# Reading a nanobody interface, swap by swap

The target was PTS lactose/cellobiose transporter subunit IIA, from Entomoplasmatales.

Target sequence: MEKVSTIDISMQLIGISGDSKATALVAIKKAKSGDFDKAWELCNTAKEKLTEVHKIHAEIIQTEAAGKNYDINTLYIHAQDHFTSAMIINDLAENIIELYELNKK

Starting nanobody, numbered sequentially along the chain: QVQLQESGGGLVQAGGSLRLSCAASGGIFGINGMGWFRQAPGKEREFVAASKWNGGSTYYADSVRGRFTISRDNAKNTVYLEMNSLKPEDTAVYYCAARNRGLADADDLSKWDFWGQGTQVTVSS

This is the structural model for those sequences.
Amino acid sequence: MEKVSTIDISMQLIGISGDSKATALVAIKKAKSGDFDKAWELCNTAKEKLTEVHKIHAEIIQTEAAGKNYDINTLYIHAQDHFTSAMIINDLAENIIELYELNKK
Amino acid sequence: QVQLQESGGGLVQAGGSLRLSCAASGGIFGINGMGWFRQAPGKEREFVAASKWNGGSTYYADSVRGRFTISRDNAKNTVYLEMNSLKPEDTAVYYCAARNRGLADADDLSKWDFWGQGTQVTVSS
């Protein structure tokens, strides 16, 4: 039985999630150095990139709901790990930036 | 572009209640906070309440704490202001606002990036 390939989806998830994660980490560094305008700009950019990842996930859910099966392999699982870590880093980045901002004098 | 639309204003007797709504549309992924300000005739616009977009943190001006509640429904991209025990002094145009940053200095007008057109609330004695 033919399965839906996950190579393209996995590469998209890894690439976009990695970019979002890196951007969020730079945002935290800007907050640490006191550049809060840039920190929030980068944080919001990282969040926008993550919206693209959520679109990919919605398509996966729709395809599986329609009865088609994705080829689940090590690369695909690795890609999901990148997505999960990007979500966590984005959530933490918002809070870490705010903590730096609240503690400024 | 983020667009904000308020609704729910009107005339109410002192001691009464109203619920204001503010629906956000457009590029909402950049919003980190939403809030309410008000402006009475002849006065400067002043902070009322604010809430983080993705969290439960809320802040209130002293004049409304205990009487007003800010809440949100992320599925509808909407923030609410439930106003109870209304006083004639609460009469004002109420403005919804949104910002691209967390709620540090939420009472500073210059830290808010997007504004609605306002809805009139009138509290009769």

Nothing here was measured: the structures were predicted, and each swap's effect was judged from how the model scored the interface.

## CDR1, CDR3 and the surface around target W40

The first candidate made the swap N32R in the nanobody's CDR1. The model could not place the starting design reliably, so N32 had no known partners. The candidate scored far above the start and became the incumbent. R32 lay against target W40 and E94, formed a salt bridge with E94, and hydrogen-bonded to N44 and the backbone of C43. Arginine's reach and branched, charged tip probably anchored the loop, despite the like charge of target K47 nearby.

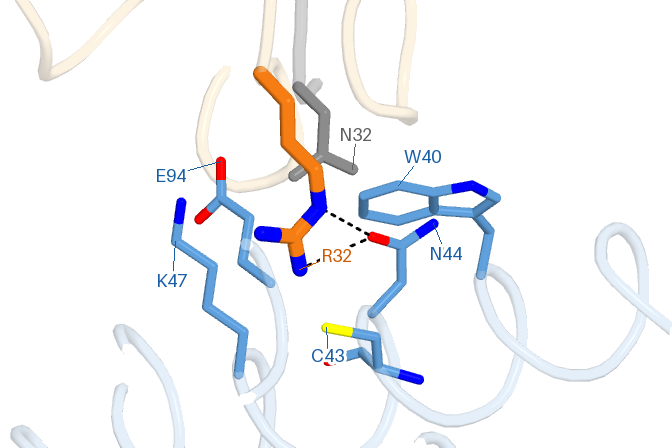
N32R beside target W40, C43, N44, K47 and E94, with the old side chain gray, the new one orange and the target's residues blue. Here and below, any dashes link polar atoms that lie close in one sampled model; the text counts only contacts that most of the models share.

Next came R32K/N100F/R101S. Besides R32, this changed CDR3's N100, whose backbone hydrogen-bonded to target N44, and R101, which rested on target W40 and made salt bridges with D37 and E101. It was far inferior by the score, with no dependable binding pose. Keeping a positive charge at 32 did not save the combination, though no single swap could be blamed.

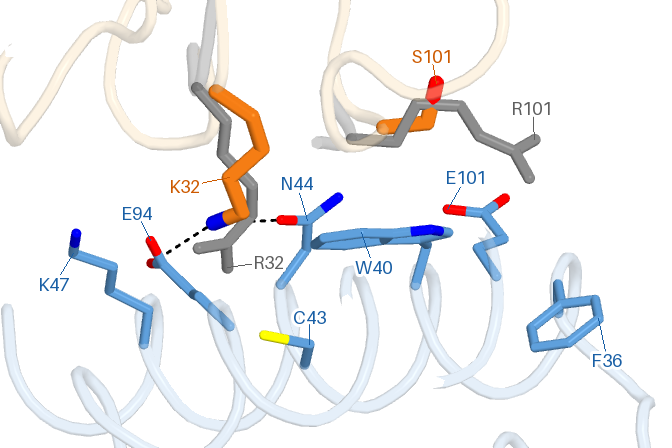
R32K and R101S near target W40, N44, E94 and E101.

R32L/R101L/G102T replaced both arginines, partners of the target's acidic residues, along with G102, which only grazed target W40 and E98. By the model, it was much less likely to bind, and it found no settled position. Leucine is oily and cannot form salt bridges, a plausible cause, though the threonine may also have contributed.

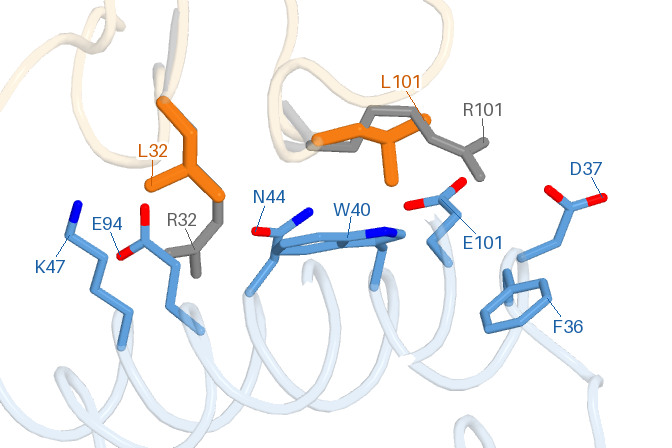
R32L and R101L, overlaid on the incumbent's pose, with target D37, W40, E94 and E101.

R101V changed only the arginine that linked target D37, W40 and E101. It scored below the incumbent. Valine still touched W40, but the salt bridges were gone, suggesting that covering the aromatic ring was only part of this position's job.

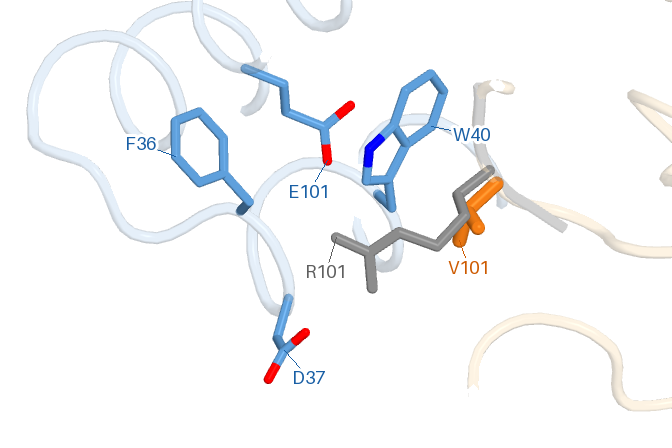
R101V with target F36, D37, W40 and E101.

In I31V/Y59V/R101T, the same arginine changed together with I31, which brushed target K47, and CDR2's Y59, which brushed target E98. The result was inferior by the score. V31 kept its light touch, V59 had no lasting contact, and the nanobody's K52 gained a hydrogen bond to target N95. T101 retained W40 without the salt bridges, so the same loss as with valine may explain the decline.

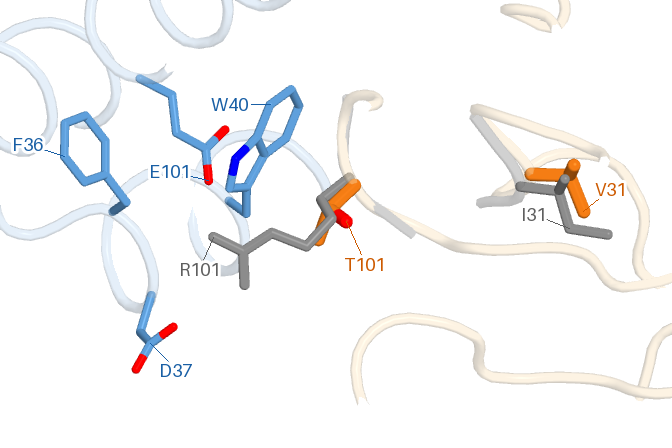
R101T and I31V, with target F36, D37, W40 and E101.

## The front of CDR1

G30L put a side chain where glycine had made only glancing contact with target N44. The model rated this candidate more likely to bind, and it took over as the incumbent. L30 nestled against target N44, K47 and E48. Even charged residues have hydrocarbon stems, and leucine probably benefited from covering them.

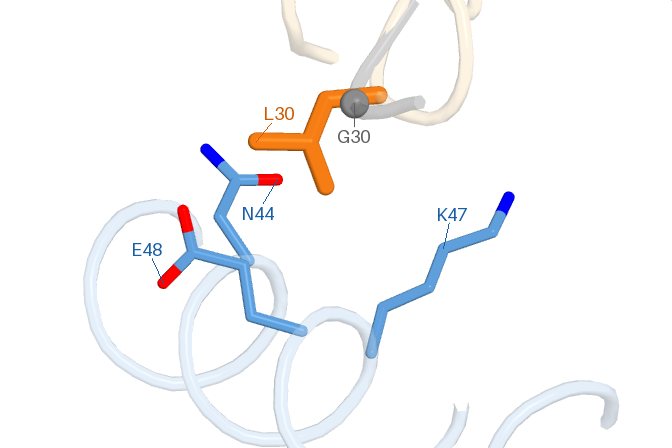
G30L alongside target N44, K47 and E48.

I28T altered a nearby residue that had no consistent contact with the target. The score was essentially unchanged, and the incumbent stayed. Threonine made no lasting contact either, as expected for a position outside the interface.

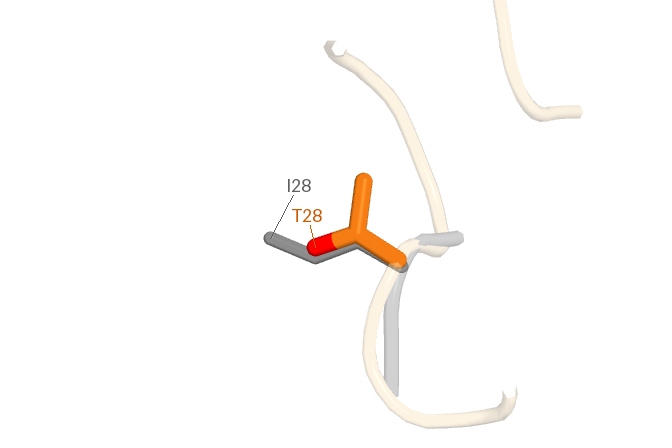
I28T, with no target residue close enough to be drawn.

## The central arginines and their neighbors

G102N enlarged the CDR3 glycine that skimmed target W40 and E98. This candidate scored below the incumbent. Asparagine pressed against both residues and hydrogen-bonded to E98, while the nanobody's D105 no longer sat near the like-charged target E101. These apparently helpful changes did not explain the result. Perhaps the loop needed glycine's small size or backbone freedom.

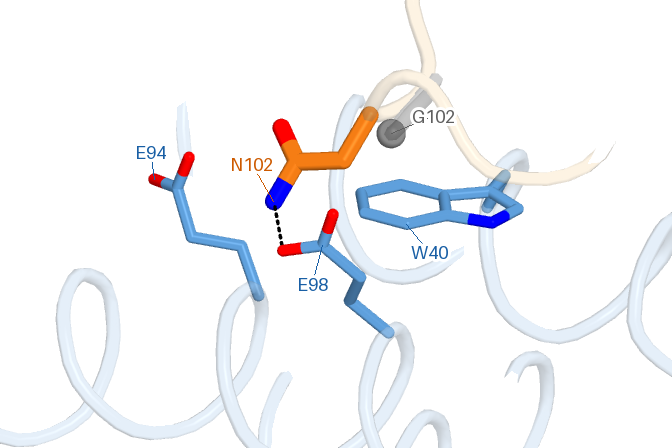
G102N with target W40, E94 and E98.

R101K kept the positive charge of the residue that rested on target W40 and paired with D37 and E101. By the model, binding became far less likely. Lysine stayed on W40 but made neither salt bridge. The nanobody's A104 also lost its contact with target L102, and its D105 no longer lay near target E101. Charge alone seemed insufficient: arginine's broad, flat tip can share hydrogen bonds among partners in a way lysine's cannot.

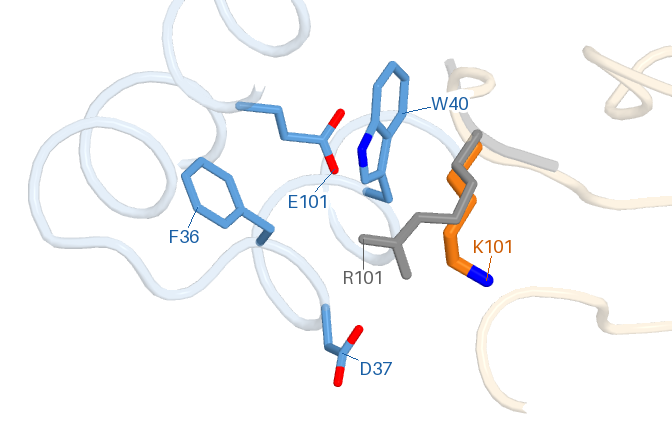
R101K with target F36, D37, W40 and E101.

R32L, this time alone, replaced the arginine that engaged target W40, N44 and E94. It scored far below the incumbent, and the model could no longer dock the nanobody with confidence. Leucine could offer the tryptophan a hydrophobic surface, but no hydrogen bond or salt bridge, so R32's polar contacts probably mattered greatly.

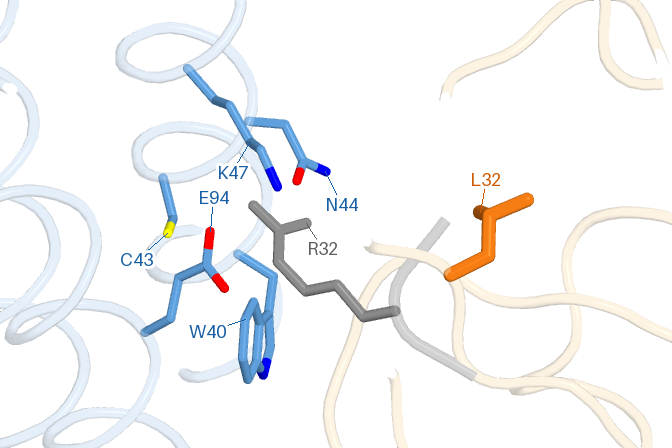
R32L, overlaid on the incumbent's pose, with target W40, C43, N44, K47 and E94.

N100S/R101Q/D105Y changed N100, with its backbone bond to target N44, the salt-bridging R101, and D105, which paired with target K104 while sitting near target E101. The combination was markedly inferior by the score. S100 hydrogen-bonded to N44, Q101 lay on W40 and Y105 leaned on target K105. However, the old residues' salt bridges disappeared, and the nanobody's L30 lost touch with target K47 and E48. Those losses probably outweighed the new contacts, though the swaps' shares could not be separated.

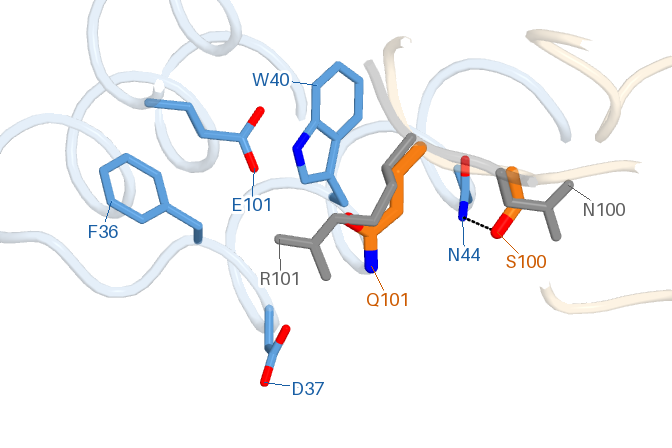
R101Q and N100S with target D37, W40, N44 and E101.

G102E placed an acidic side chain at the glycine bordering target W40 and E98. It fell far below the incumbent in score, and no reliable pose emerged. Glutamate may have crowded the site, with repulsion from target E94 and E98 adding to the cost.

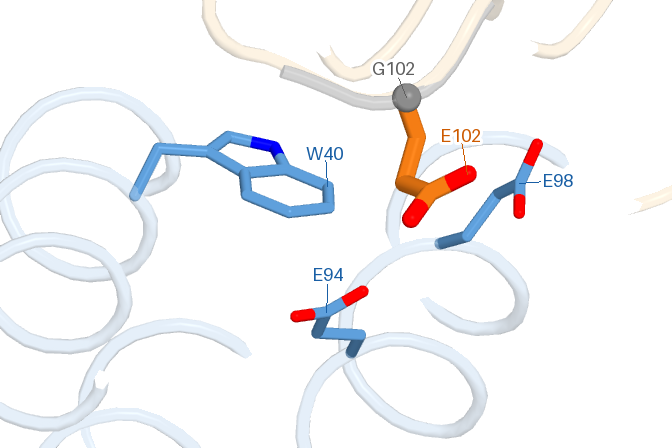
G102E, overlaid on the incumbent's pose, with target W40, E94 and E98.

R101L set a hydrophobic residue in place of the arginine spanning target D37, W40 and E101. The model judged it much less likely to bind and could not settle on a placement. Like the other replacements, leucine could not reproduce arginine's salt bridges. Why it lost the pose when valine had kept one was unclear, and the incumbent had changed in between.

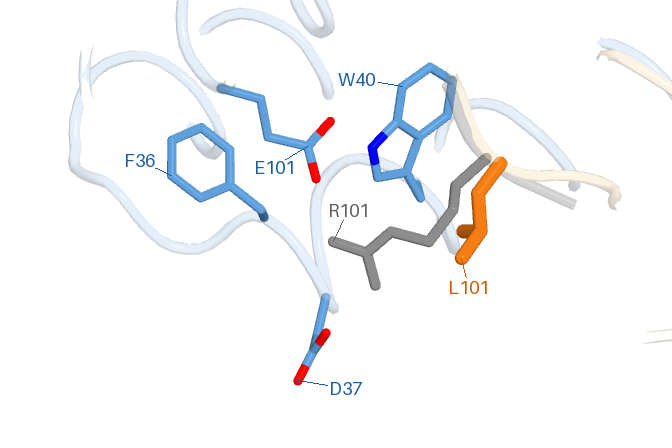
R101L with target F36, D37, W40 and E101.

G102P exchanged the flexible glycine at the edge of target W40 and E98 for the most constrained residue. It was far inferior by the score, leaving the complex without a trustworthy pose. With asparagine, glutamate and proline each unfavorable alone, the simplest inference was that this spot needed glycine's compactness or flexibility.

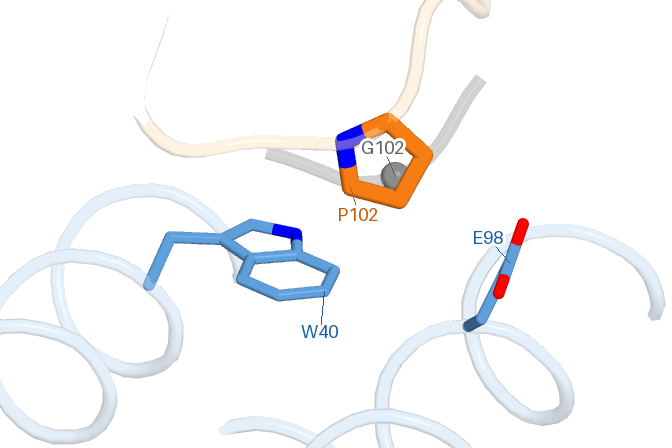
G102P beside target W40 and E98.

## Across the CDR loops

L30I/K52F/R101A altered L30, which lay along target N44, K47 and E48, CDR2's K52, which formed a salt bridge with target E98, and R101, the partner of target D37 and E101. This candidate scored far below the incumbent and had no convincing docked arrangement. Losing R101 could have been enough, so the result said little about positions 30 and 52 individually.

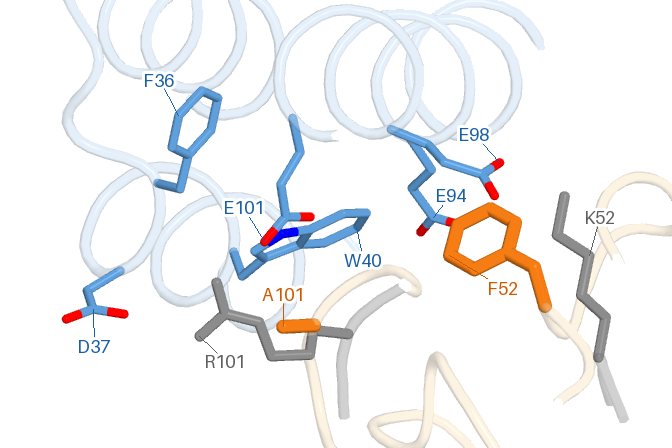
R101A and K52F with target D37, W40, E94, E98 and E101.

I28T/M34V/N100K changed I28 and M34, neither in regular contact with the target, and N100, whose backbone bonded to target N44. It was superior by the score, and all three swaps passed into the new incumbent. T28 and V34 stayed clear of the target and K100 kept the backbone bond, so the contacts did not account for the gain. I28T had been neutral alone, which pointed toward the other swaps. Valine might have adjusted the loop's support, or lysine might have suited the acidic surface, but neither was isolated.

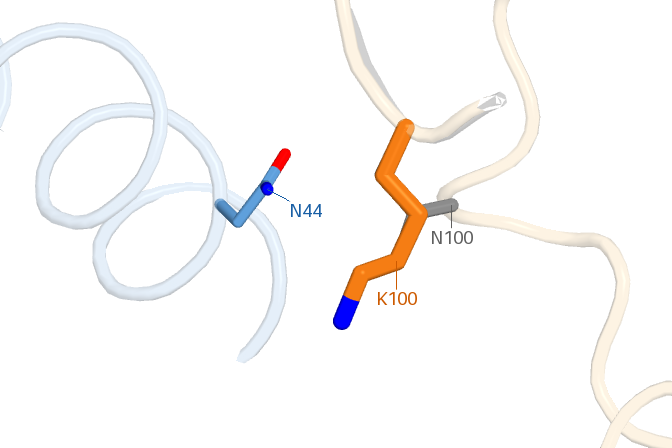
N100K beside target N44.

L30Y brought an aromatic ring to the position covering target N44, K47 and E48. By the model, it was less likely to bind than the incumbent. Tyrosine touched and hydrogen-bonded to E48 but gave up N44 and K47. Leucine's broader fit was apparently worth more than the added bond.

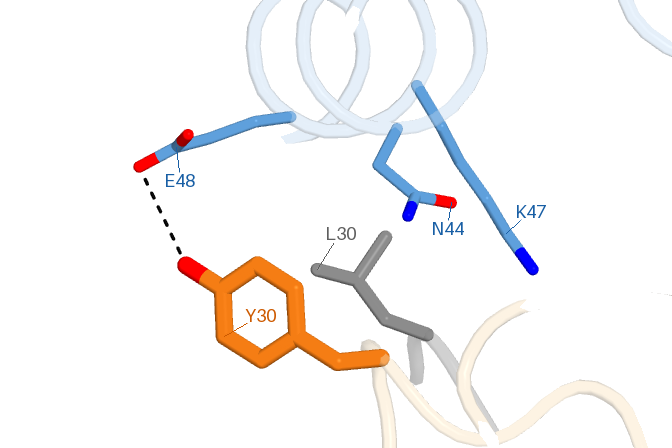
L30Y with target N44, K47 and E48.

R32F/R101Y/D105M replaced both arginines flanking target W40, along with the aspartate paired with target K104. It scored far below the incumbent, with no credible pose. Aromatic rings could in principle stack on tryptophan, but none of the new residues could form salt bridges, a likely reason for the drop.

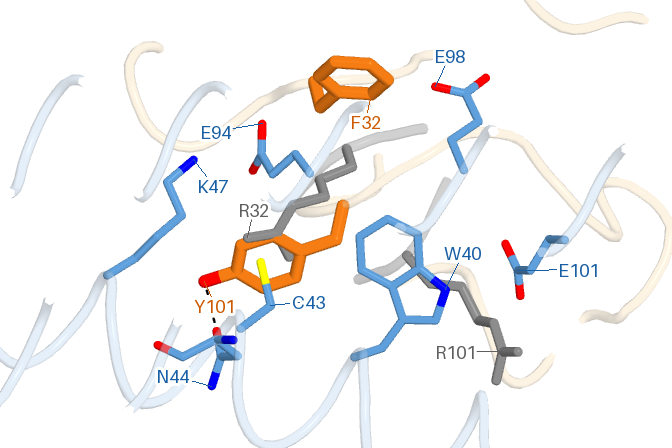
R101Y and R32F with target W40, N44, E94, E98 and E101.

## The whole interface

The best design carried I28T/G30L/N32R/M34V/N100K. It scored far above the start, although the model was only moderately confident of its interface.

Final nanobody: QVQLQESGGGLVQAGGSLRLSCAASGGTFLIRGVGWFRQAPGKEREFVAASKWNGGSTYYADSVRGRFTISRDNAKNTVYLEMNSLKPEDTAVYYCAARKRGLADADDLSKWDFWGQGTQVTVSS

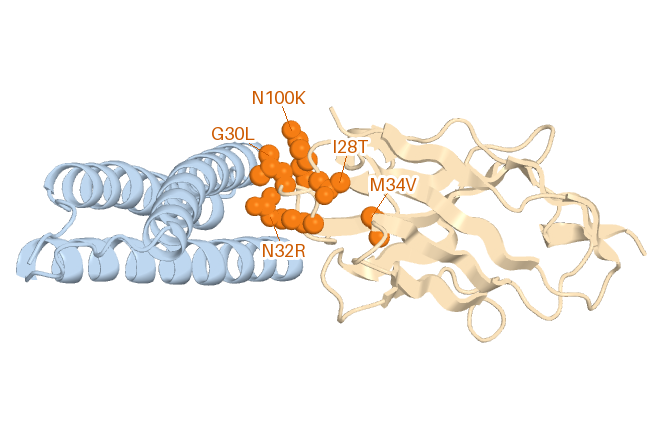
The final complex, with the target pale blue, the nanobody pale orange and the side chains that differ from the start shown as orange spheres.

On this helical face, the predictions favored arginine at nanobody positions 32 and 101. Both lay against target W40 while reaching acidic partners: E94 for R32, and D37 and E101 for R101. They also favored leucine at 30, spread across target N44, K47 and E48, and glycine at 102.

Supporting contacts, less well tested, came from the nanobody's F29 at target K47 and E48, its K52 at target E98 and its K100 backbone at target N44. Further along, the nanobody's A104 rested on target E101 and L102, and its D105 paired with target K104.

The predictions disfavored trading either arginine for a hydrophobic residue, using lysine at 101, putting tyrosine at 30, or adding a side chain at 102, especially an acidic or rigid one. What they favored was a binder that covered W40 and met the surrounding negative charges with the same side chains.